# Nanobody mutations at the interface with ribosome-binding factor A

The target was ribosome-binding factor A from a Clostridiales bacterium.

Target sequence: MSFRIDRLNSEMRKVIADVIDNKIKDPRVTQMVSVTNVEVAKDLKTAKVYLSIFGDEDKCKATFEAIRNAAGFIRKELSVAFSEIRSVPSLEFKLDTSMQYSSKIESILEDIKNGGGNNGN

Starting nanobody, numbered sequentially along the chain: QVQLQESGGGLVQAGGSLRLSCAASGRTSDIHSMGWFRQAPGKEREFVAAVRLRRGRTYYADSVKGRFTISRDNAKNTVFLQMNSLKPEDTAVYYCAGLFDEYTGGGPRPEYYWGKGTQVTVSS

A model of the two together, with the target as the first chain:
């Protein structure tokens, strides 16, 4: 376990979340975004940024694309915040559906327990 | 651990109003956002509204914008959903959701918690 990488992941998550919430000016960023995880590669060249986006599907897709298109701006804000790093990683944005997935799995399990295949309590 | 408890659901005529409450108890100092989702029979759970607790920014689904208002108690442990001009299609179980940072030895990570839900039924 590397505390340096874990701390970097956590600190970058906070900066990226703040930039998305408060600094991106693209009017297509309309939906609530949660940055759920940041995974910086060990060589510091790339980072995966996981986003949960809440709201109507079409607006969530537009918000996601606007954030992806703002990757350069987000990288610039990261380089200001992390001036001790020679080159901040390039960003790959991914949708995190774990909140929706977890709810769906729980619903399926509830159906099974309540009588899908069991005919009793 | 955190517990979320909804209240305020019920039966109301179309055009009427209801006010839902969600109280958080337990480790509430880590809550940074709270909101509401709803699930009608046979449909997927859908986003309704949310608020950032520190700065107060609010978000609404298009289907409720202008009719519903999310707000927070200054004591910071309760959020409300004022639902006006209710329609039969608003009928659903309404769930409170909370987003928390869980602090372990490795730093903060987001956690999602759900309430048990409160039924809202809008008759025509």
């Amino acid at each position: 376990m590397s505390f340096r990488i874990d701390r970097l992941n956590s600190e970058m998550r906070k900066v990226i979340a703040d930039v998305i919430d408060n600094k991106i000016k693209d009017p297509r960023v309309t939906q609530m975004v949660s940055v759920t995880n940041v995974e910086v590669a060990k060589d510091l060249k790339t980072a995966k940024v996981y986003l949960s986006i809440f709201g109507d599907e079409d607006k969530c897709k537009a918000t996601f694309e606007a954030i992806r298109n703002a990757a350069g701006f987000i990288r610039k804000e990261l380089s200001v915040a992390f001036s001790e790093i020679r080159s901040v990683p390039s960003l790959e944005f991914k949708l995190d559906t774990s909140m929706q997935y977890s709810s769906k799995i729980e619903s399926i399990l509830e159906d099974i327990k309540n009588g899908g295949g069991n005919n009793g309590n | 651990q955190v517990q979320l408890q909804e209240s305020g659901g019920g039966l109301v005529q179309a055009g009427g109003s209801l006010r839902l409450s969600c109280a958080a108890s337990g480790r509430t100092s880590d809550i940074h956002s709270m909101g509401w989702f709803r699930q009608a029979p046979g449909k997927e759970r859908e986003f309704v509204a949310a608020v950032r607790l520190r700065r107060g920014r609010t978000y609404y689904a298009d289907s409720v914008k202008g009719r519903f208002t999310i707000s927070r108690d200054n004591a910071k442990n309760t959020v409300f959903l004022q639902m006006n001009s209710l329609k039969p299609e608003d009928t659903a179980v309404y769930y409170c959701a909370g987003l928390f940072d869980e602090y372990t030895g490795g730093g903060p990570r987001p956690e999602y918690y759900w309430g048990k839900g409160t039924q809202v039924t809008v008759s025509s």

All structures and outcomes here were computed, with predicted interface quality standing in for measured affinity.

## Positions across the CDR loops

The first variant combined H32D in CDR1 with D101E in CDR3 and was predicted to stabilize the complex. Binder position 32 made no steady contact before or after, while the longer E101 kept the salt bridge to target R13. The pose shifted, bringing binder R55 against target N22 and letting binder Y112 hydrogen-bond to target S34. Neither mutation could be credited alone, and both entered the parent sequence, the design on which the next variant was built.

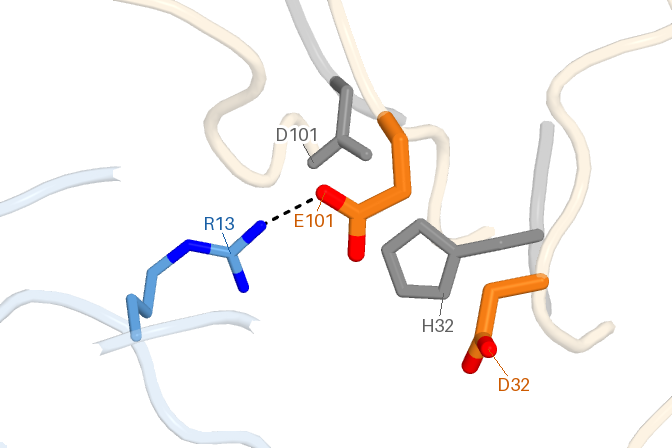
D101E and H32D with target R13, showing old side chains in gray, new ones in orange and target residues in blue. Each close-up shows one of several predicted models, with close polar atoms joined by dashes; the description keeps to bonds found in a majority of the models.

S33Y in CDR1 was expected to hurt. The tyrosine packed against target M32, which serine had only grazed, but the pose moved. Binder R52 lost its packing on that methionine, and binder Y112 lost its hydrogen bond to target S34. The ring may have been too bulky here, and it was not kept.

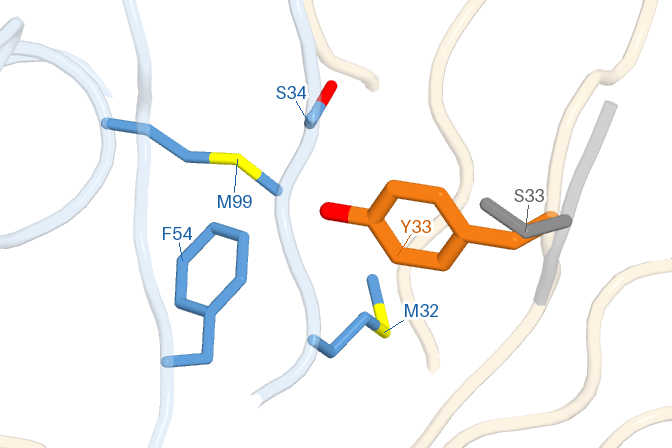
S33Y with target M32, S34, F54 and M99, the old binder overlaid on the new pose.

With A50E in CDR2, computed binding fell sharply, and the variant was dropped. The alanine had rested against target M32, whereas the mutant could not be placed on the target with confidence. A larger, charged side chain probably fitted poorly against this hydrophobic residue.

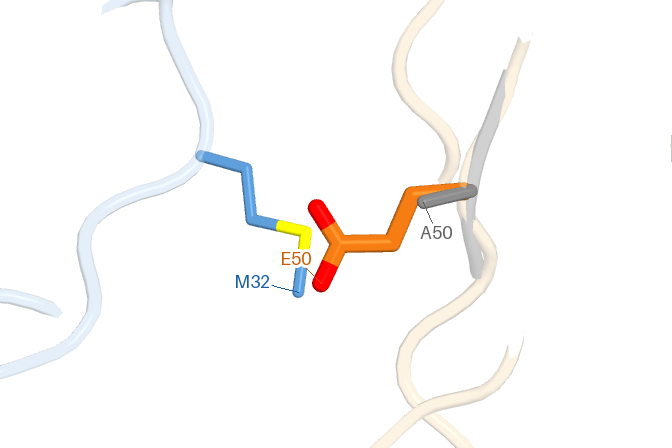
A50E with target M32, the variant overlaid on the earlier design's pose.

## CDR3 along the target helix and strand

P108S was predicted to boost binding and joined the parent sequence. Proline had packed on target K14. Serine hydrogen-bonded through its backbone to target S10 and R13, and through its side chain to target S10, R13 and K14. A flexible, polar backbone segment plausibly suited this polar helix face better than proline's ring.

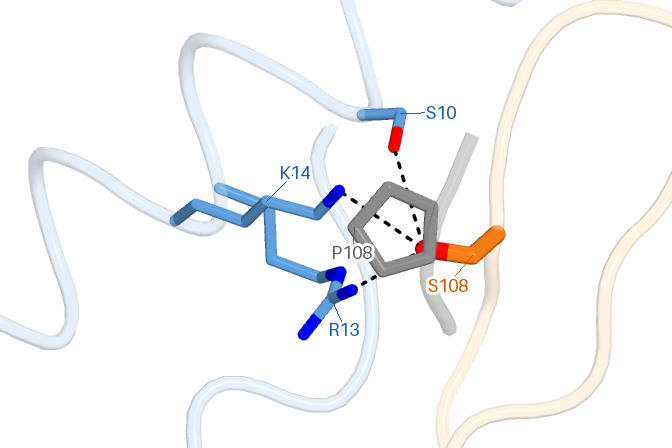
P108S with target S10, R13 and K14.

G106E, G107T and R109Y together left computed binding about the same. Where the glycines had scarcely reached the helix, binder E106 formed a salt bridge with target R7 and binder T107 packed on target S10. Binder Y109 only brushed target R13. The added contacts brought no net benefit, and the parent sequence stood.

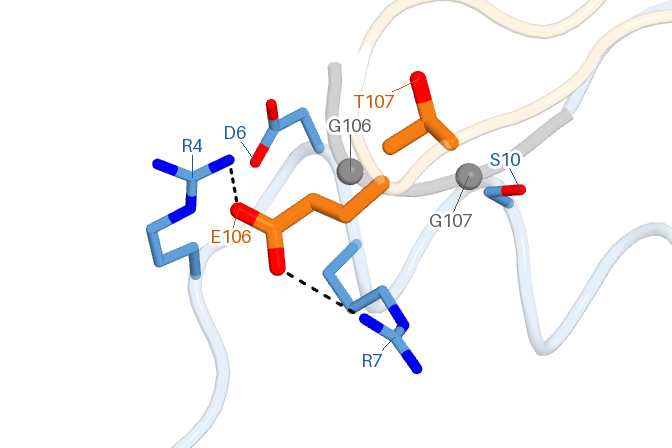
G106E and G107T with target R4, D6, R7 and S10, the old binder overlaid on the new pose.

Computed binding went up with P110L, which was carried forward. Leucine preserved the packing on target R13 and T36 and added a backbone-to-backbone hydrogen bond with T36. Proline lacks an amide hydrogen, so replacing it may have helped the loop pair with the target strand. Binder D32 also gained a hydrogen bond to target S34, although binder S108 lost its bond to target K14.

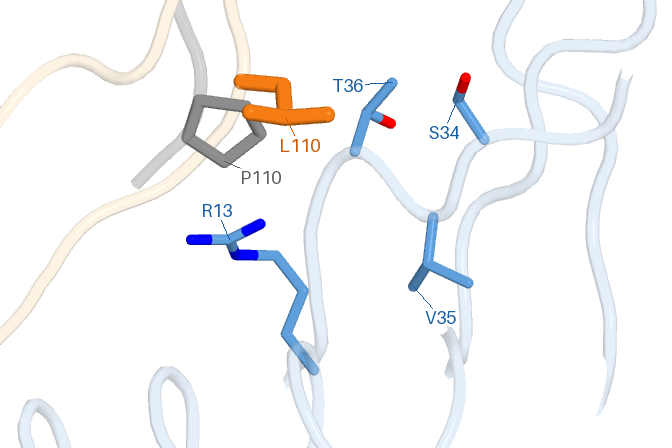
P110L with target R13, S34, V35 and T36.

The variant carrying D32P in CDR1 with L110M and Y112E in CDR3 was expected to be a much weaker binder. P32 lost the hydrogen bond to target S34, and M110 kept its packing but lost the backbone bond to target T36. Binder E112 still touched target M99 and bonded to the backbone of target Q100, but gave up tyrosine's contacts with target S52, F54 and S98. A charge near this hydrophobic patch may have been costly, though no mutation was isolated. None was retained.

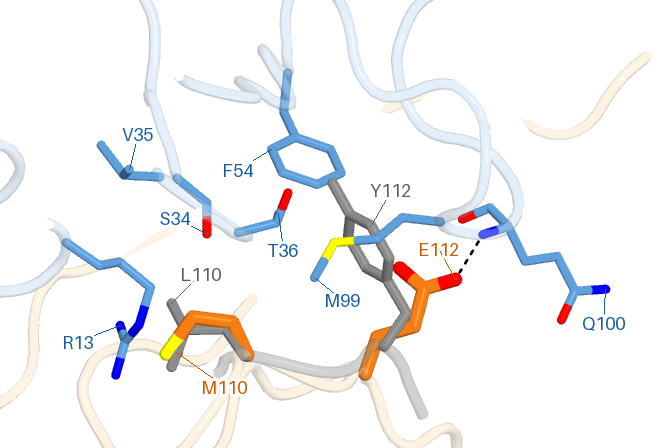
Y112E and L110M with target R13, S34, V35, T36, F54, M99 and Q100.

Combining V51L in CDR2 with G106A and S108R in CDR3 made little predicted difference, so the parent sequence was unchanged. Binder position 51 still only grazed target M32, and A106 gained a backbone hydrogen bond to target N9. R108 lost serine's side-chain bonds but kept the backbone bonds to target S10 and R13, suggesting that the backbone mattered most at this position.

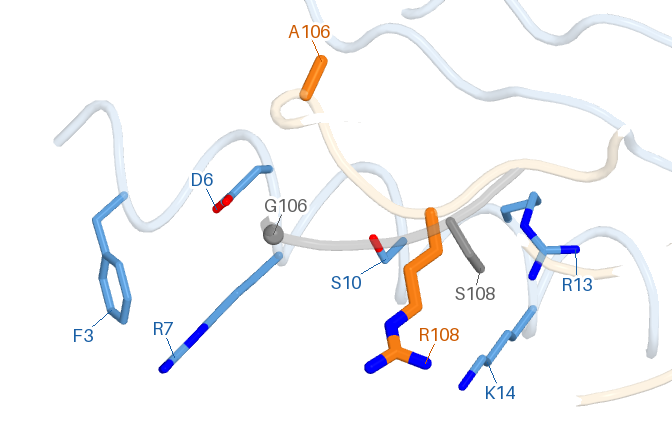
S108R and G106A with target F3, D6, R7, S10, R13 and K14.

## The surface around target M32 and F54

Y59N in CDR2 with L99I in CDR3 was predicted to be neutral and was not adopted. The asparagine traded ring packing on target Q31 and M32 for hydrogen bonds to Q31 and the backbone of target F54. Binder I99 packed on F54, which leucine had hardly reached. These gains may have offset the lost packing.

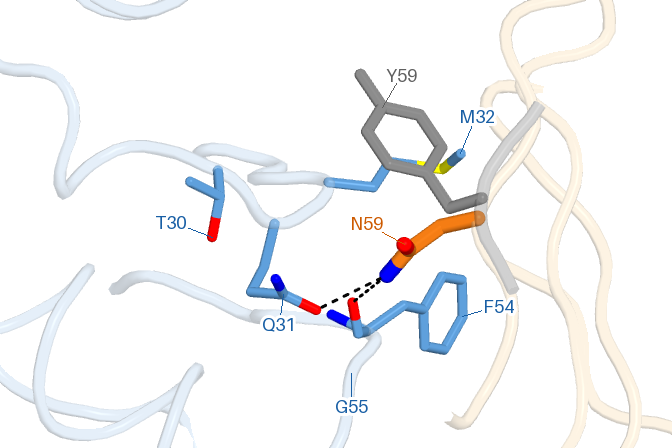
Y59N with target T30, Q31, M32, F54 and G55.

Computed binding also held steady with S33N in CDR1 and G106P in CDR3, and neither was kept. Binder N33 stayed against target M32 and added a hydrogen bond to target S34. Binder P106 packed on target F3 and D6, which glycine had only skimmed, while binder Y112 lost contact with target S98.

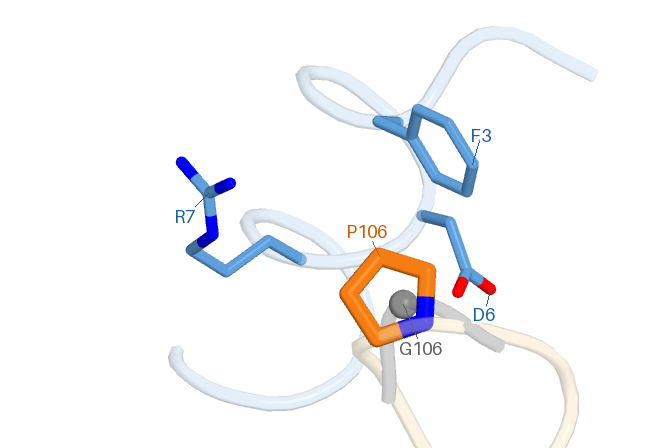
G106P with target F3, D6 and R7.

S33Y, paired with R55Y and Y59F in CDR2, was predicted to diminish binding. Binder Y33 and F59 preserved their predecessors' packing around target M32, but Y55 lost arginine's hydrogen bond to target N22. Binder F37 also came away from target M99. The result agreed with that of S33Y alone, although the other mutations may have contributed. The variant was discarded.

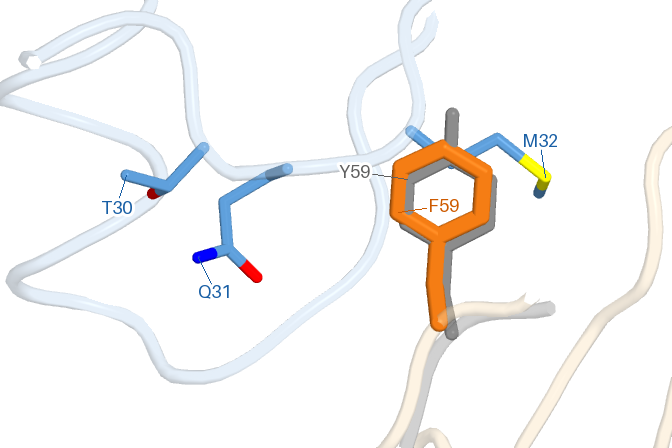
Y59F with target T30, Q31 and M32.

Y59W, together with G105I and Y112M in CDR3, was expected to give a stronger binder and became the parent sequence. W59 kept the packing on target Q31 and M32, while binder I105 only grazed target D6. M112 lost tyrosine's contacts with target S52 and S98 but stayed on target F54 and M99. Binder L99 gained packing on target M99, as did binder F47 on target Y101, while binder D32 lost its bond to target S34. Hydrophobic repacking may explain the gain, which could not be assigned to one mutation.

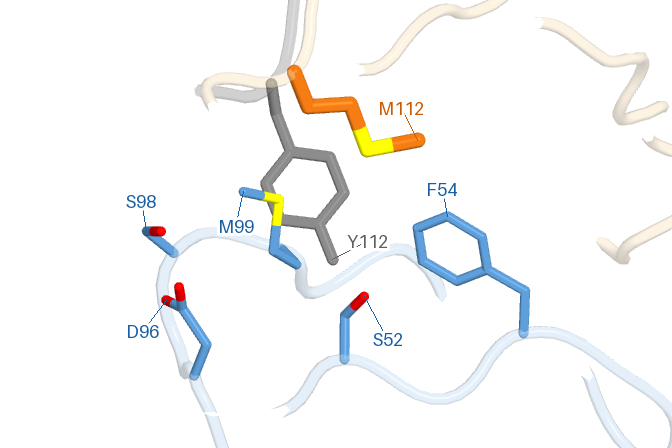
Y112M with target S52, F54, D96, S98 and M99.

## CDR2 and CDR3 at the interface margins

R55V had no clear effect on computed binding and was not retained. In this parent sequence the arginine lay only loosely against target D18 and N22, and valine made no steady contact, so there was apparently little to lose.

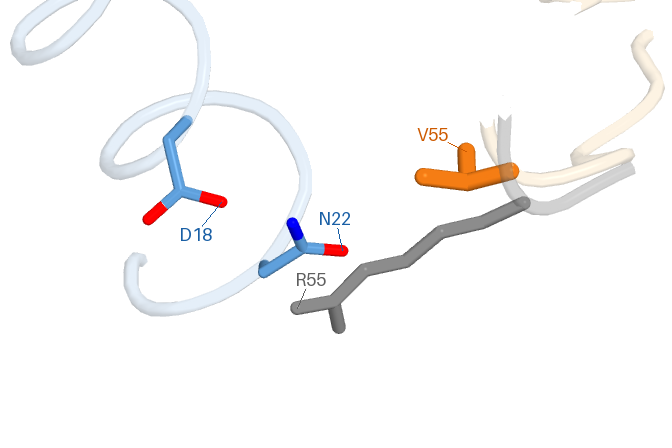
R55V with target D18 and N22.

R109Q was expected neither to help nor to hurt, and was set aside. Glutamine packed on target N37 as arginine had, suggesting that the positive charge was dispensable.

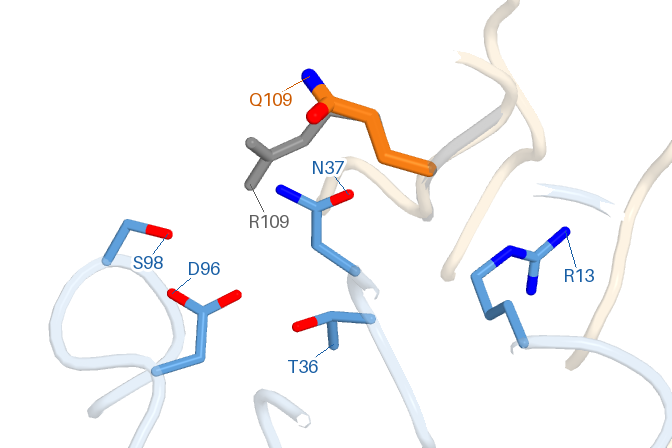
R109Q with target R13, T36, N37, D96 and S98.

With R109T, predicted binding again stayed level, and arginine remained. The shorter threonine still reached target N37, so side-chain length also seemed to matter little.

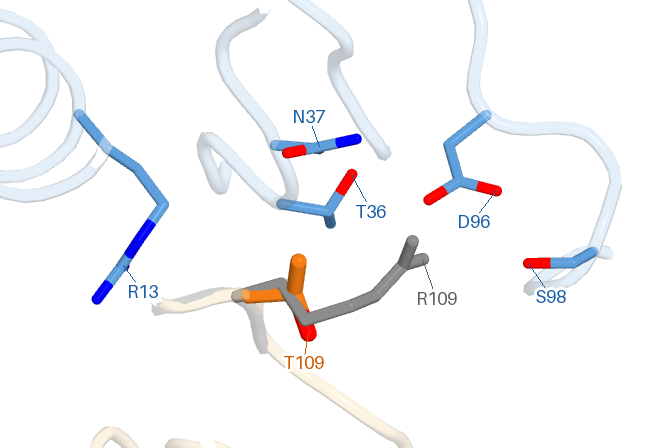
R109T with target R13, T36, N37, D96 and S98.

## CDR3 against target F54, M99 and T36

L99I alone left the predicted stability of the complex essentially unchanged and was not kept. Isoleucine packed on target F54 and M99 just as leucine had, consistent with their similar size and hydrophobicity.

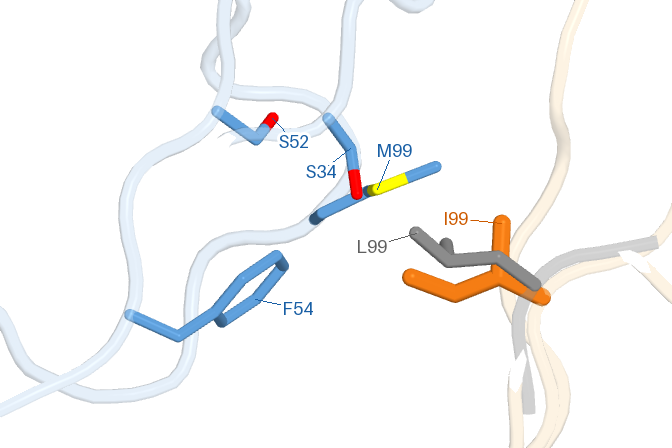
L99I with target S34, S52, F54 and M99.

L99H with G106L was expected to bind about as well as the parent sequence, which stayed in place. Histidine maintained the packing on target F54 and M99 and added a hydrogen bond to target S34. Binder L106 kept glycine's backbone bond to target N9, an interaction that needs no particular side chain.

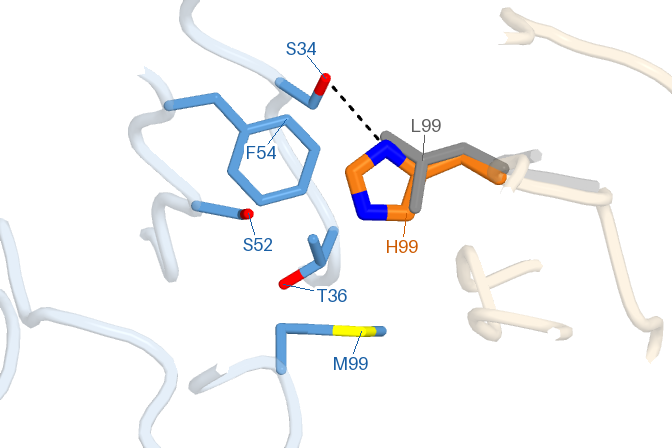
L99H with target S34, T36, S52, F54 and M99.

L110Y was predicted to destabilize the complex and was not carried forward. Tyrosine retained the packing on target R13 and T36 and the backbone bond with T36, and even added a hydrogen bond to R13. The contacts did not explain the decline.

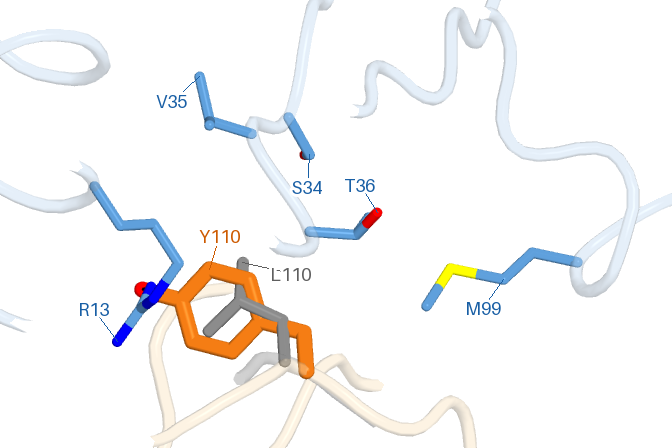
L110Y with target R13, S34, V35, T36 and M99.

## What the predictions favored

The best design carried H32D, Y59W, D101E, G105I, P108S, P110L and Y112M. Its interface was modelled with confidence, and it was expected to be a much stronger binder than the starting nanobody.

Final sequence: QVQLQESGGGLVQAGGSLRLSCAASGRTSDIDSMGWFRQAPGKEREFVAAVRLRRGRTWYADSVKGRFTISRDNAKNTVFLQMNSLKPEDTAVYYCAGLFEEYTIGGSRLEMYWGKGTQVTVSS

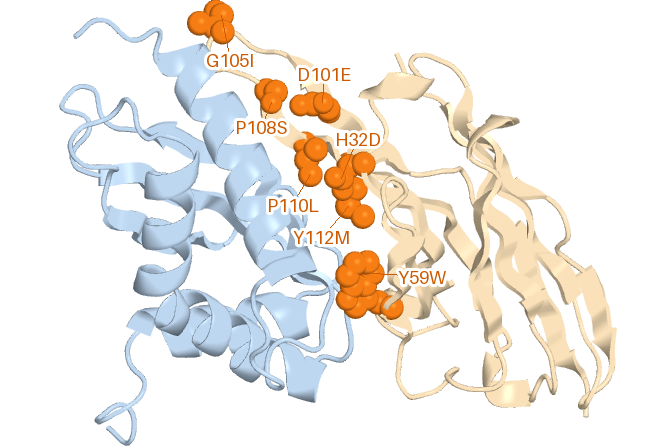
The final complex, with the target in pale blue, the binder in pale orange and side chains differing from the start as orange spheres.

Along the target helix, the predictions favored an acidic binder residue at 101, facing target R13 and K14, and a backbone at 108 able to hydrogen-bond to target S10 and R13. At 110 they favored leucine, which packed on target R13 and T36 and bonded to the T36 backbone. P108S and P110L were the only gains traced to single mutations.

Around target M32, F54, M99 and Y101, the favored design presented hydrophobic side chains: a small A50, aromatic W59, L99, M112 and framework residues F37, F47 and W114. Binder R52 and D62 formed salt bridges with target D21 and K59, and binder E44 hydrogen-bonded to target S102 and S103, but none of these was varied. Binder positions 106 and 109 tolerated diverse side chains, and 99 accepted isoleucine or histidine.

The predictions argued against glutamate at binder position 50, tyrosine at 33 or 110, proline at 108 or 110, and the combination of D32P, L110M and Y112E. Extra contacts alone were a poor guide to computed binding.